Editing a minibinder against a YkgJ family cysteine cluster protein

The target is a bacterial YkgJ family cysteine cluster protein, possibly a single domain of it.

Target sequence: MAYDPEMIQPKRKQPAASEIETDLSRIQRFSQEHDDENWEFRSWLKQNAPDNIDGIVEALSQKYFSLIDCTQCANCCRSLQTEFKKSELHAIAKTLGQSMEAFEKQFMSEGMVNPPCPMLDGKLCTIYENRPEVCRSFPHLEQPGFTTRLIGVIDNVAICPIAFNAFEELKTKLGWLQGRHNRQH

Starting binder sequence: MEEFLRNPAILRDYERLKTPEEREEFIELLRIPDGDPERLREAYRAFKERYGFRFESVFRDFL

This is the structural model for those sequences.
Amino acid sequence: MAYDPEMIQPKRKQPAASEIETDLSRIQRFSQEHDDENWEFRSWLKQNAPDNIDGIVEALSQKYFSLIDCTQCANCCRSLQTEFKKSELHAIAKTLGQSMEAFEKQFMSEGMVNPPCPMLDGKLCTIYENRPEVCRSFPHLEQPGFTTRLIGVIDNVAICPIAFNAFEELKTKLGWLQGRHNRQH
Amino acid sequence: MEEFLRNPAILRDYERLKTPEEREEFIELLRIPDGDPERLREAYRAFKERYGFRFESVFRDFL
Repeated sequence: MAYDPEMIQPKRKQPAASEIETDLSRIQRFSQEHDDENWEFRSWLKQNAPDNIDGIVEALSQKYFSLIDCTQCANCCRSLQTEFKKSELHAIAKTLGQSMEAFEKQFMSEGMVNPPCPMLDGKLCTIYENRPEVCRSFPHLEQPGFTTRLIGVIDNVAICPIAFNAFEELKTKLGWLQGRHNRQH
Repeated sequence: MEEFLRNPAILRDYERLKTPEEREEFIELLRIPDGDPERLREAYRAFKERYGFRFESVFRDFL
């Protein structure tokens, strides 16, 4: 089959609410196949992002948090090594009925909690209302300085449906994906 | 080099690295120009694989 750039473009529609992607395997494969594209987009963002980029990304984050239920996913809880504050670790160890020394030996490496998170029961965080700060902010789209976090965002795009859909929509919303196609012609 | 370490998030990641060699490689990663995305990507992926490093807690304020 000869190369056909039009086949590539029509298959990359900007998602509507009913067209969001939540299948973790498809997200992972797409992100692997487009890793070079994502890093090119990062370079472009650092030089060309509009002044209101943080507001644009915040709106996309809020959109996809309203459409995707994290308590039905738990991929980050099962797959990521995570650093919590010492007070948060102490509270977690106490919830499990363990000394800090026992908790560290069982669940941690090099100051970080190993996945799967010990507070996870199935897909539900048993301390959801009192989650550590890093878990409340994950996938880290809504803090000021979006363009200073892009390496981490790209890593999170491969594992988090919220990050994935927001990042893909951002490419079209900023006109970057269309501009990339035009330069090829 | 010292400019990078003035950012508290970057300094925190730097201080988590255990050896002078790891720290030097981290600083060299930060020096790769954003205009060379393939080189930066390959260096980051190699660094992450070699050291098991993840910028999770500081990703909010880094690169």

Every structure described here, and every gain, loss or lack of change in binding, is computed rather than measured.

The first variant is Y44L/F59S. After these edits, predicted affinity is lower than for the starting design. Binder Y44, in helix 3, lies against target W39, I151 and D155 and hydrogen bonds to D155; leucine keeps the nonpolar contacts but loses the aspartate. In helix 4, binder F59 rests on target G152, whereas the small serine only grazes G152 and V153. Either loss could account for the result. The starting sequence remains the working design.

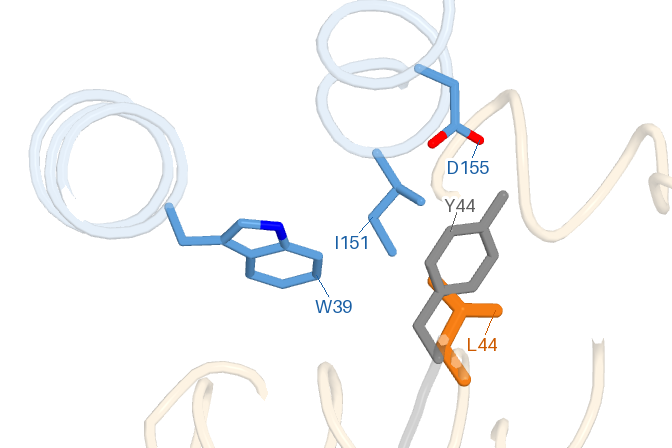
Binder edit Y44L with target W39, I151 and D155; close-ups show the old side chain in gray, the new one in orange and target residues in blue. Only one of the repeated predictions is pictured each time, with dashes for its possible hydrogen bonds; the text follows the consensus of the predictions, so the two can differ.

The K48Y edit compromises predicted affinity for the target. Binder K48, in helix 3, forms a salt bridge with target D155, which the tyrosine hardly reaches. The likely cost is the removal of a positive charge beside an acidic residue, and K48 stays.

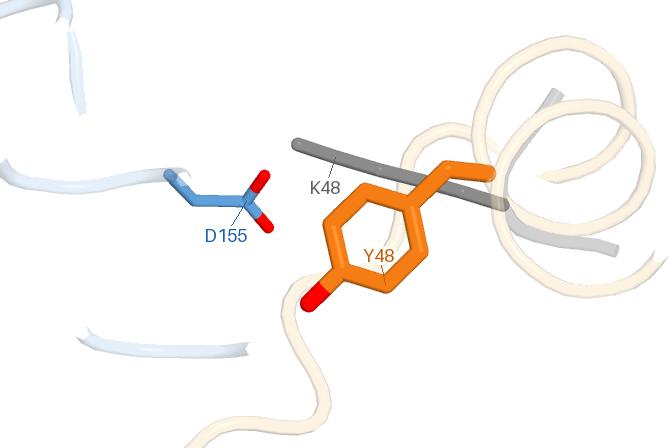
Binder edit K48Y with target D155.

The L40F variant is predicted to bind less strongly than the working design. Binder L40, also in helix 3, sits against target W39. Phenylalanine keeps that contact and reaches target I151, but the pose shifts, and binder D34 loses its hold on target R42, S43 and K46. The larger ring may fit only by displacing the binder, so the added packing comes at a price. The edit is dropped.

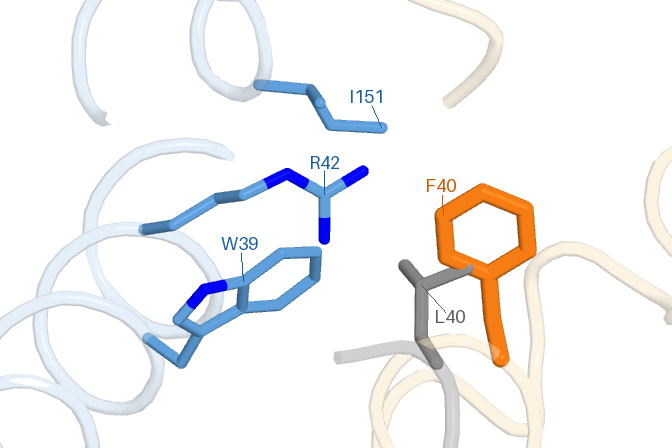
Binder edit L40F with target W39, R42 and I151.

Once E56F is made, the binder is expected to grip the target more tightly than the working design does. Binder E56, in a loop, only brushes target Q81 and T82, and the phenylalanine has no lasting target contact, so direct contacts do not explain the gain. The effect may be indirect: a backbone hydrogen bond appears between binder F59 and target G152, although binder P37 loses its packing against target W39 and E40. E56F joins the working design.

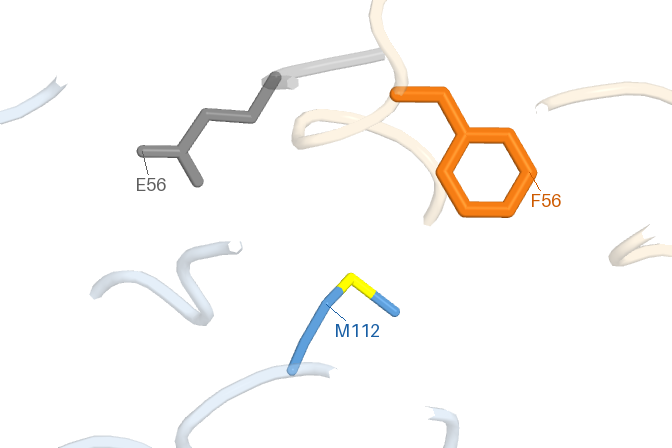
Binder edit E56F with target M112, the old binder laid onto the new pose.

With N7E in the binder, the predicted binding verdict is roughly steady. Neither asparagine nor glutamate at this loop position keeps up any contact with the target, which probably explains why the added charge matters so little. The working design keeps N7.

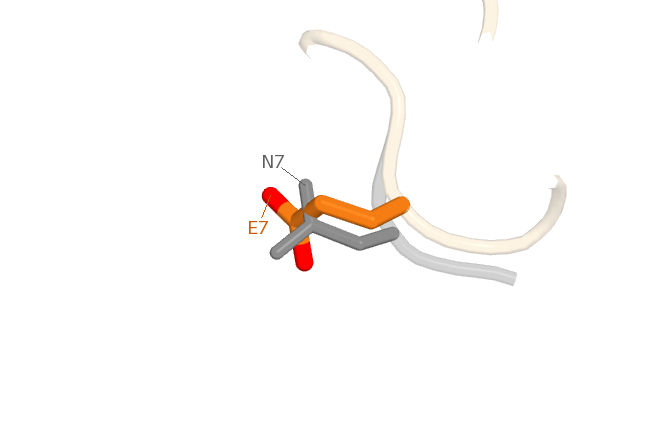
Binder edit N7E, with no target residue close enough to be drawn.

After Y44F, the computed affinity for the target is lower. Phenylalanine still lies against target W39, I151 and D155, but without the hydroxyl it cannot hydrogen bond to D155. No other contact changes, which points to that bond as a useful part of the interface and suggests that its loss also hurt the earlier leucine variant. Y44 is retained.

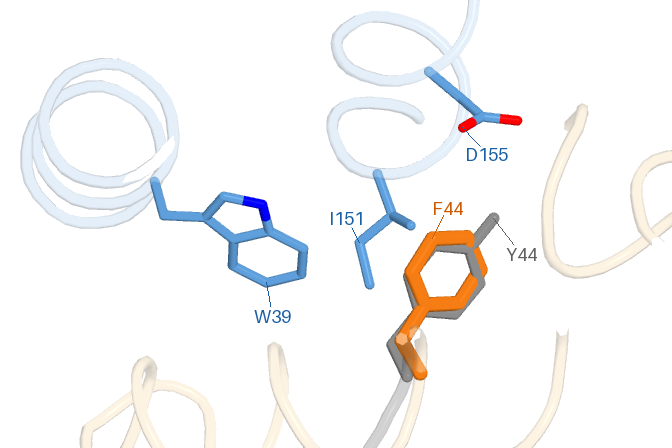
Binder edit Y44F with target W39, I151 and D155.

The L63I edit boosts predicted affinity. As either leucine or isoleucine, the binder's C-terminal residue touches target I151 and uses its backbone to hydrogen bond to target R42 and the backbone of T148. These unchanged contacts leave the gain unexplained. Isoleucine branches closer to the main chain and may seat the terminus differently; elsewhere, binder P37 regains its packing against target W39 and E40. L63I is carried forward alongside E56F.

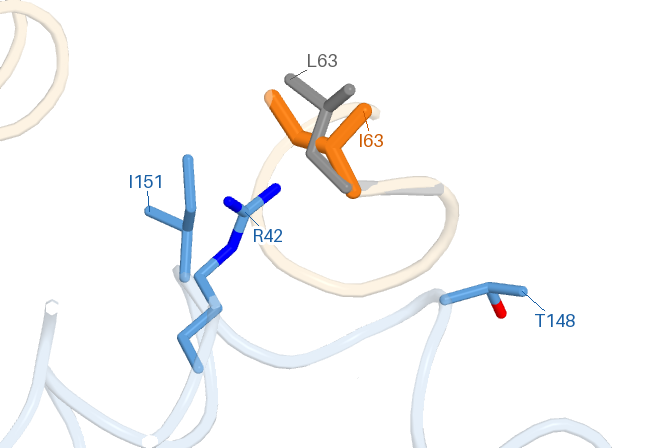
Binder edit L63I with target R42, T148 and I151.

The R60Q/D61W variant is modelled as binding more strongly than the working design. Both positions are in helix 4. Binder Q60 rests against target H140 as the arginine did. Binder D61 only skims target T148 and R149, whereas tryptophan lays its broad ring against target V134 and H140. Farther away, binder R16 gains a hydrogen bond to the backbone of target E110, binder K18 forms a salt bridge with the same glutamate, and binder F53 meets target N114. A backbone hydrogen bond between binder F62 and target T148 is lost. The new aromatic packing is a plausible source of the gain, but this variant does not separate the edits. Both enter the working design.

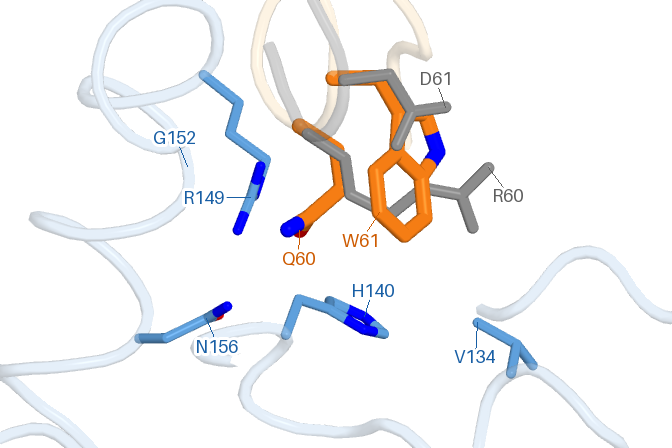
Binder edits R60Q/D61W with target V134, H140, R149, G152 and N156.

Once F53A/F59L is made, the binder is predicted to grip the target far more loosely than the working design does. Binder F53, in a loop, covers target Q81, N114 and P115, while alanine reaches only Q81. Binder F59 packs against target I151 and shares a backbone hydrogen bond with G152; leucine loses both and is left with a faint touch on G152. Binder F55 also loses its backbone hydrogen bond to target Q81. Both rings appear to fill space that smaller side chains cannot, though their separate contributions are unknown. Neither edit is kept.

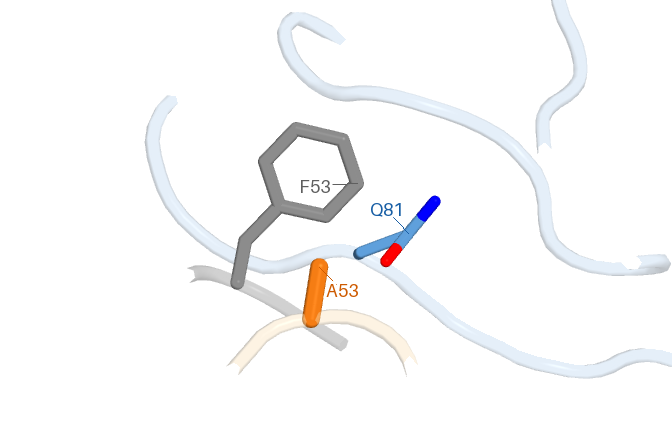
Binder edit F53A with target Q81, the old binder laid onto the new pose.

For L40I/Q60R, the verdict is that computed binding is much worsened. The local contacts do not show why: binder residue 40 still meets target W39, and binder residue 60 still meets target H140. Elsewhere, binder D34 loses its salt bridge to target R42 and its backbone hydrogen bond to S43, and binder P37 comes off target W39. The D34 losses recall L40F and may reflect sensitivity to side-chain shape at position 40, but arginine could also be a poor neighbor for binder W61. The working design is unchanged.

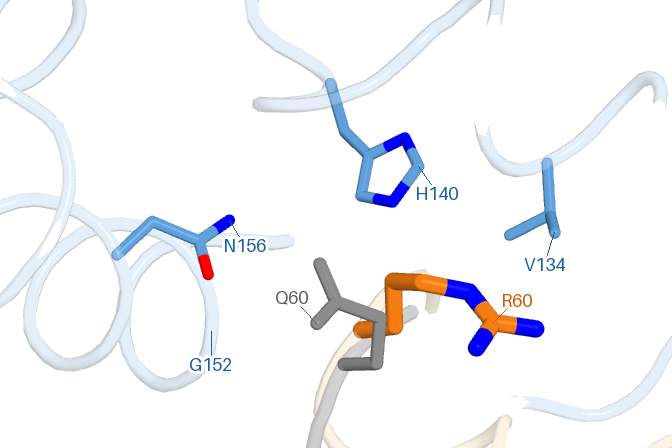
Binder edit Q60R with target V134, H140, G152 and N156.

After W61R, predicted affinity is far lower. Arginine keeps the contact with target V134 but loses H140, and binder F53 comes away from target Q81, N114 and P115. A new backbone hydrogen bond between binder I63 and target I151 does not compensate. This single edit shows that W61 matters in the working design. Since aspartate also failed to engage this patch, a broad aromatic surface seems to suit it better than either charged side chain. W61 stays.

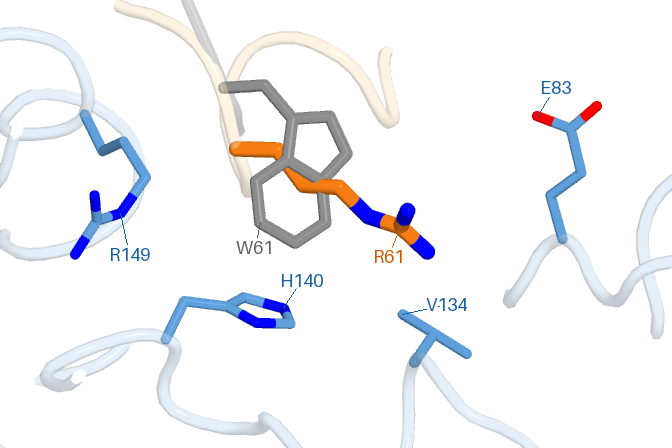
Binder edit W61R with target E83, V134, H140 and R149.

The D34E edit spares predicted affinity, leaving it about the same. Binder D34, in a loop, forms salt bridges with target R42 and K46 and a backbone hydrogen bond to S43. The longer glutamate keeps the R42 bridge and still lies against K46, but gives up the K46 bridge and the S43 bond. Keeping a negative charge beside this basic patch may be enough. The working design retains D34.

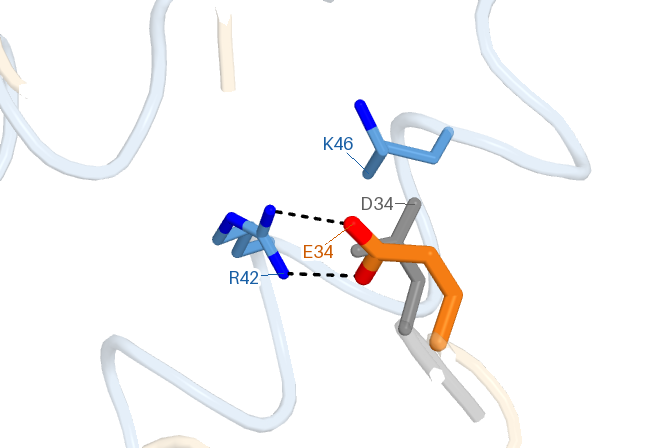
Binder edit D34E with target R42 and K46.

The Y44W variant is predicted to bind far less strongly than the working design. Tryptophan keeps only the contact with target I151, losing W39 and D155 along with the hydrogen bond. Nearby, binder R45 loses its salt bridge to target D35, and binder P37 no longer rests on target W39. The bulkier ring probably fits poorly here and unsettles its neighbors. As with leucine and phenylalanine, the bond to target D155 is missing, and the edit is dropped.

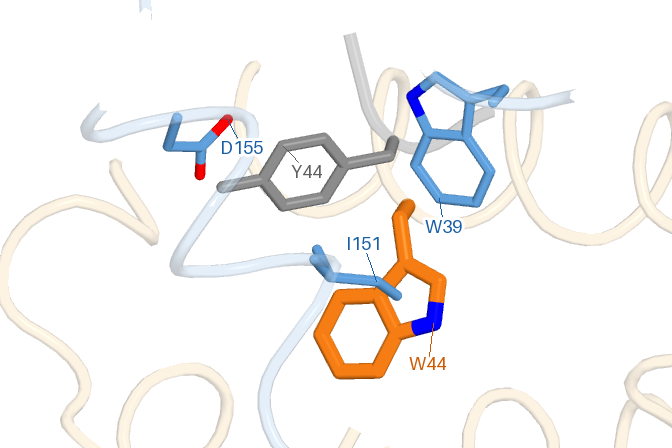
Binder edit Y44W with target W39, I151 and D155.

Once R54G/I63L is made, the binder is expected to hold the target more loosely than the working design does. Binder loop residue 54 has only glancing target contacts as either arginine or glycine, and residue 63 keeps its partners. Binder F53, however, moves from target Q81, N114 and P115 to target L80, D155 and I159. A flexible glycine may let the loop rearrange, but I63L also undoes an earlier gain, so the loss cannot be assigned to R54G. Neither edit is carried forward.

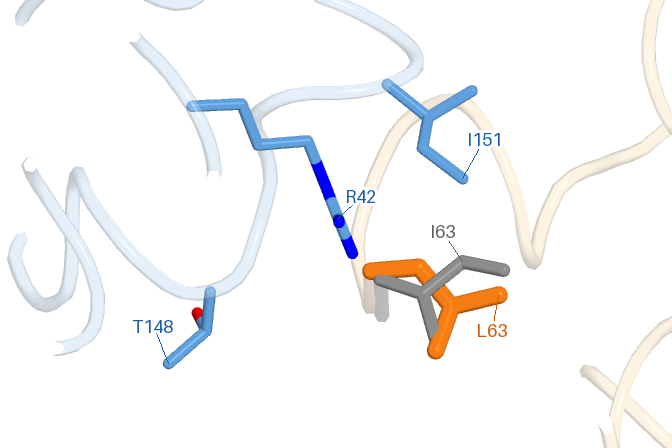
Binder edit I63L with target R42, T148 and I151.

With F59Y in the binder, the predicted binding verdict is sharply worsened. Binder F59 lies against target I151 with its backbone bonded to G152, whereas tyrosine settles on target V134 and H140. Binder R16 and K18 lose their polar links to target E110, and binder F53 leaves target Q81. The hydroxyl may be unwelcome in the nonpolar site, sending the ring toward the patch that binder W61 uses. F59 is retained.

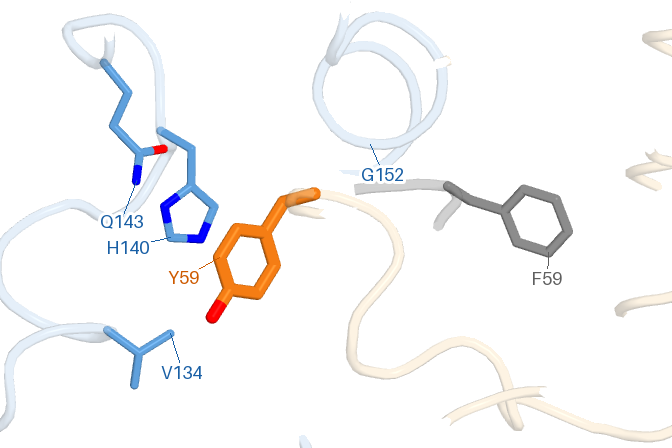
Binder edit F59Y with target V134, H140, Q143 and G152, the old binder laid onto the new pose.

The best design overall carries E56F/R60Q/D61W/L63I. It is predicted to bind far better than the starting design, and its interface is modelled with confidence.

Final binder sequence: MEEFLRNPAILRDYERLKTPEEREEFIELLRIPDGDPERLREAYRAFKERYGFRFFSVFQWFI

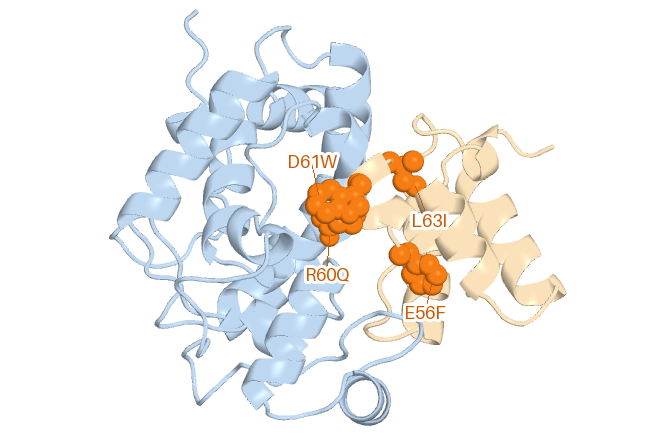
The whole final complex, with the target in pale blue, the binder in pale orange and the side chains that differ from the start as orange spheres.

Against this target, the predictions favor closely fitted nonpolar and aromatic side chains bordered by complementary charges. In binder helix 3, that means leucine at 40 against target W39, and tyrosine at 44 to cover target W39 and I151 while hydrogen bonding to D155. Toward the binder's C terminus, they favor phenylalanine at 59 and isoleucine at 63 against target I151, and tryptophan at 61 on target V134 and H140. Phenylalanine at binder position 56 helps without a steady contact. Binder F53, on target Q81, N114 and P115, and binder Q60, on target H140, belong to the favored arrangement, though neither is tested alone.

Around this core, the favored design places basic binder residues R41, R45 and K48 by target D35, D36 and D155, and binder R12, R16 and K18 by target E83 and E110. Either acidic side chain serves at binder position 34, beside target R42 and K46. The predictions argue against removing the hydroxyl at binder position 44 or adding one at 59, enlarging 40 or 44, trading the charge at 48 for a ring, putting arginine at 61, or shrinking 53 and 59 together.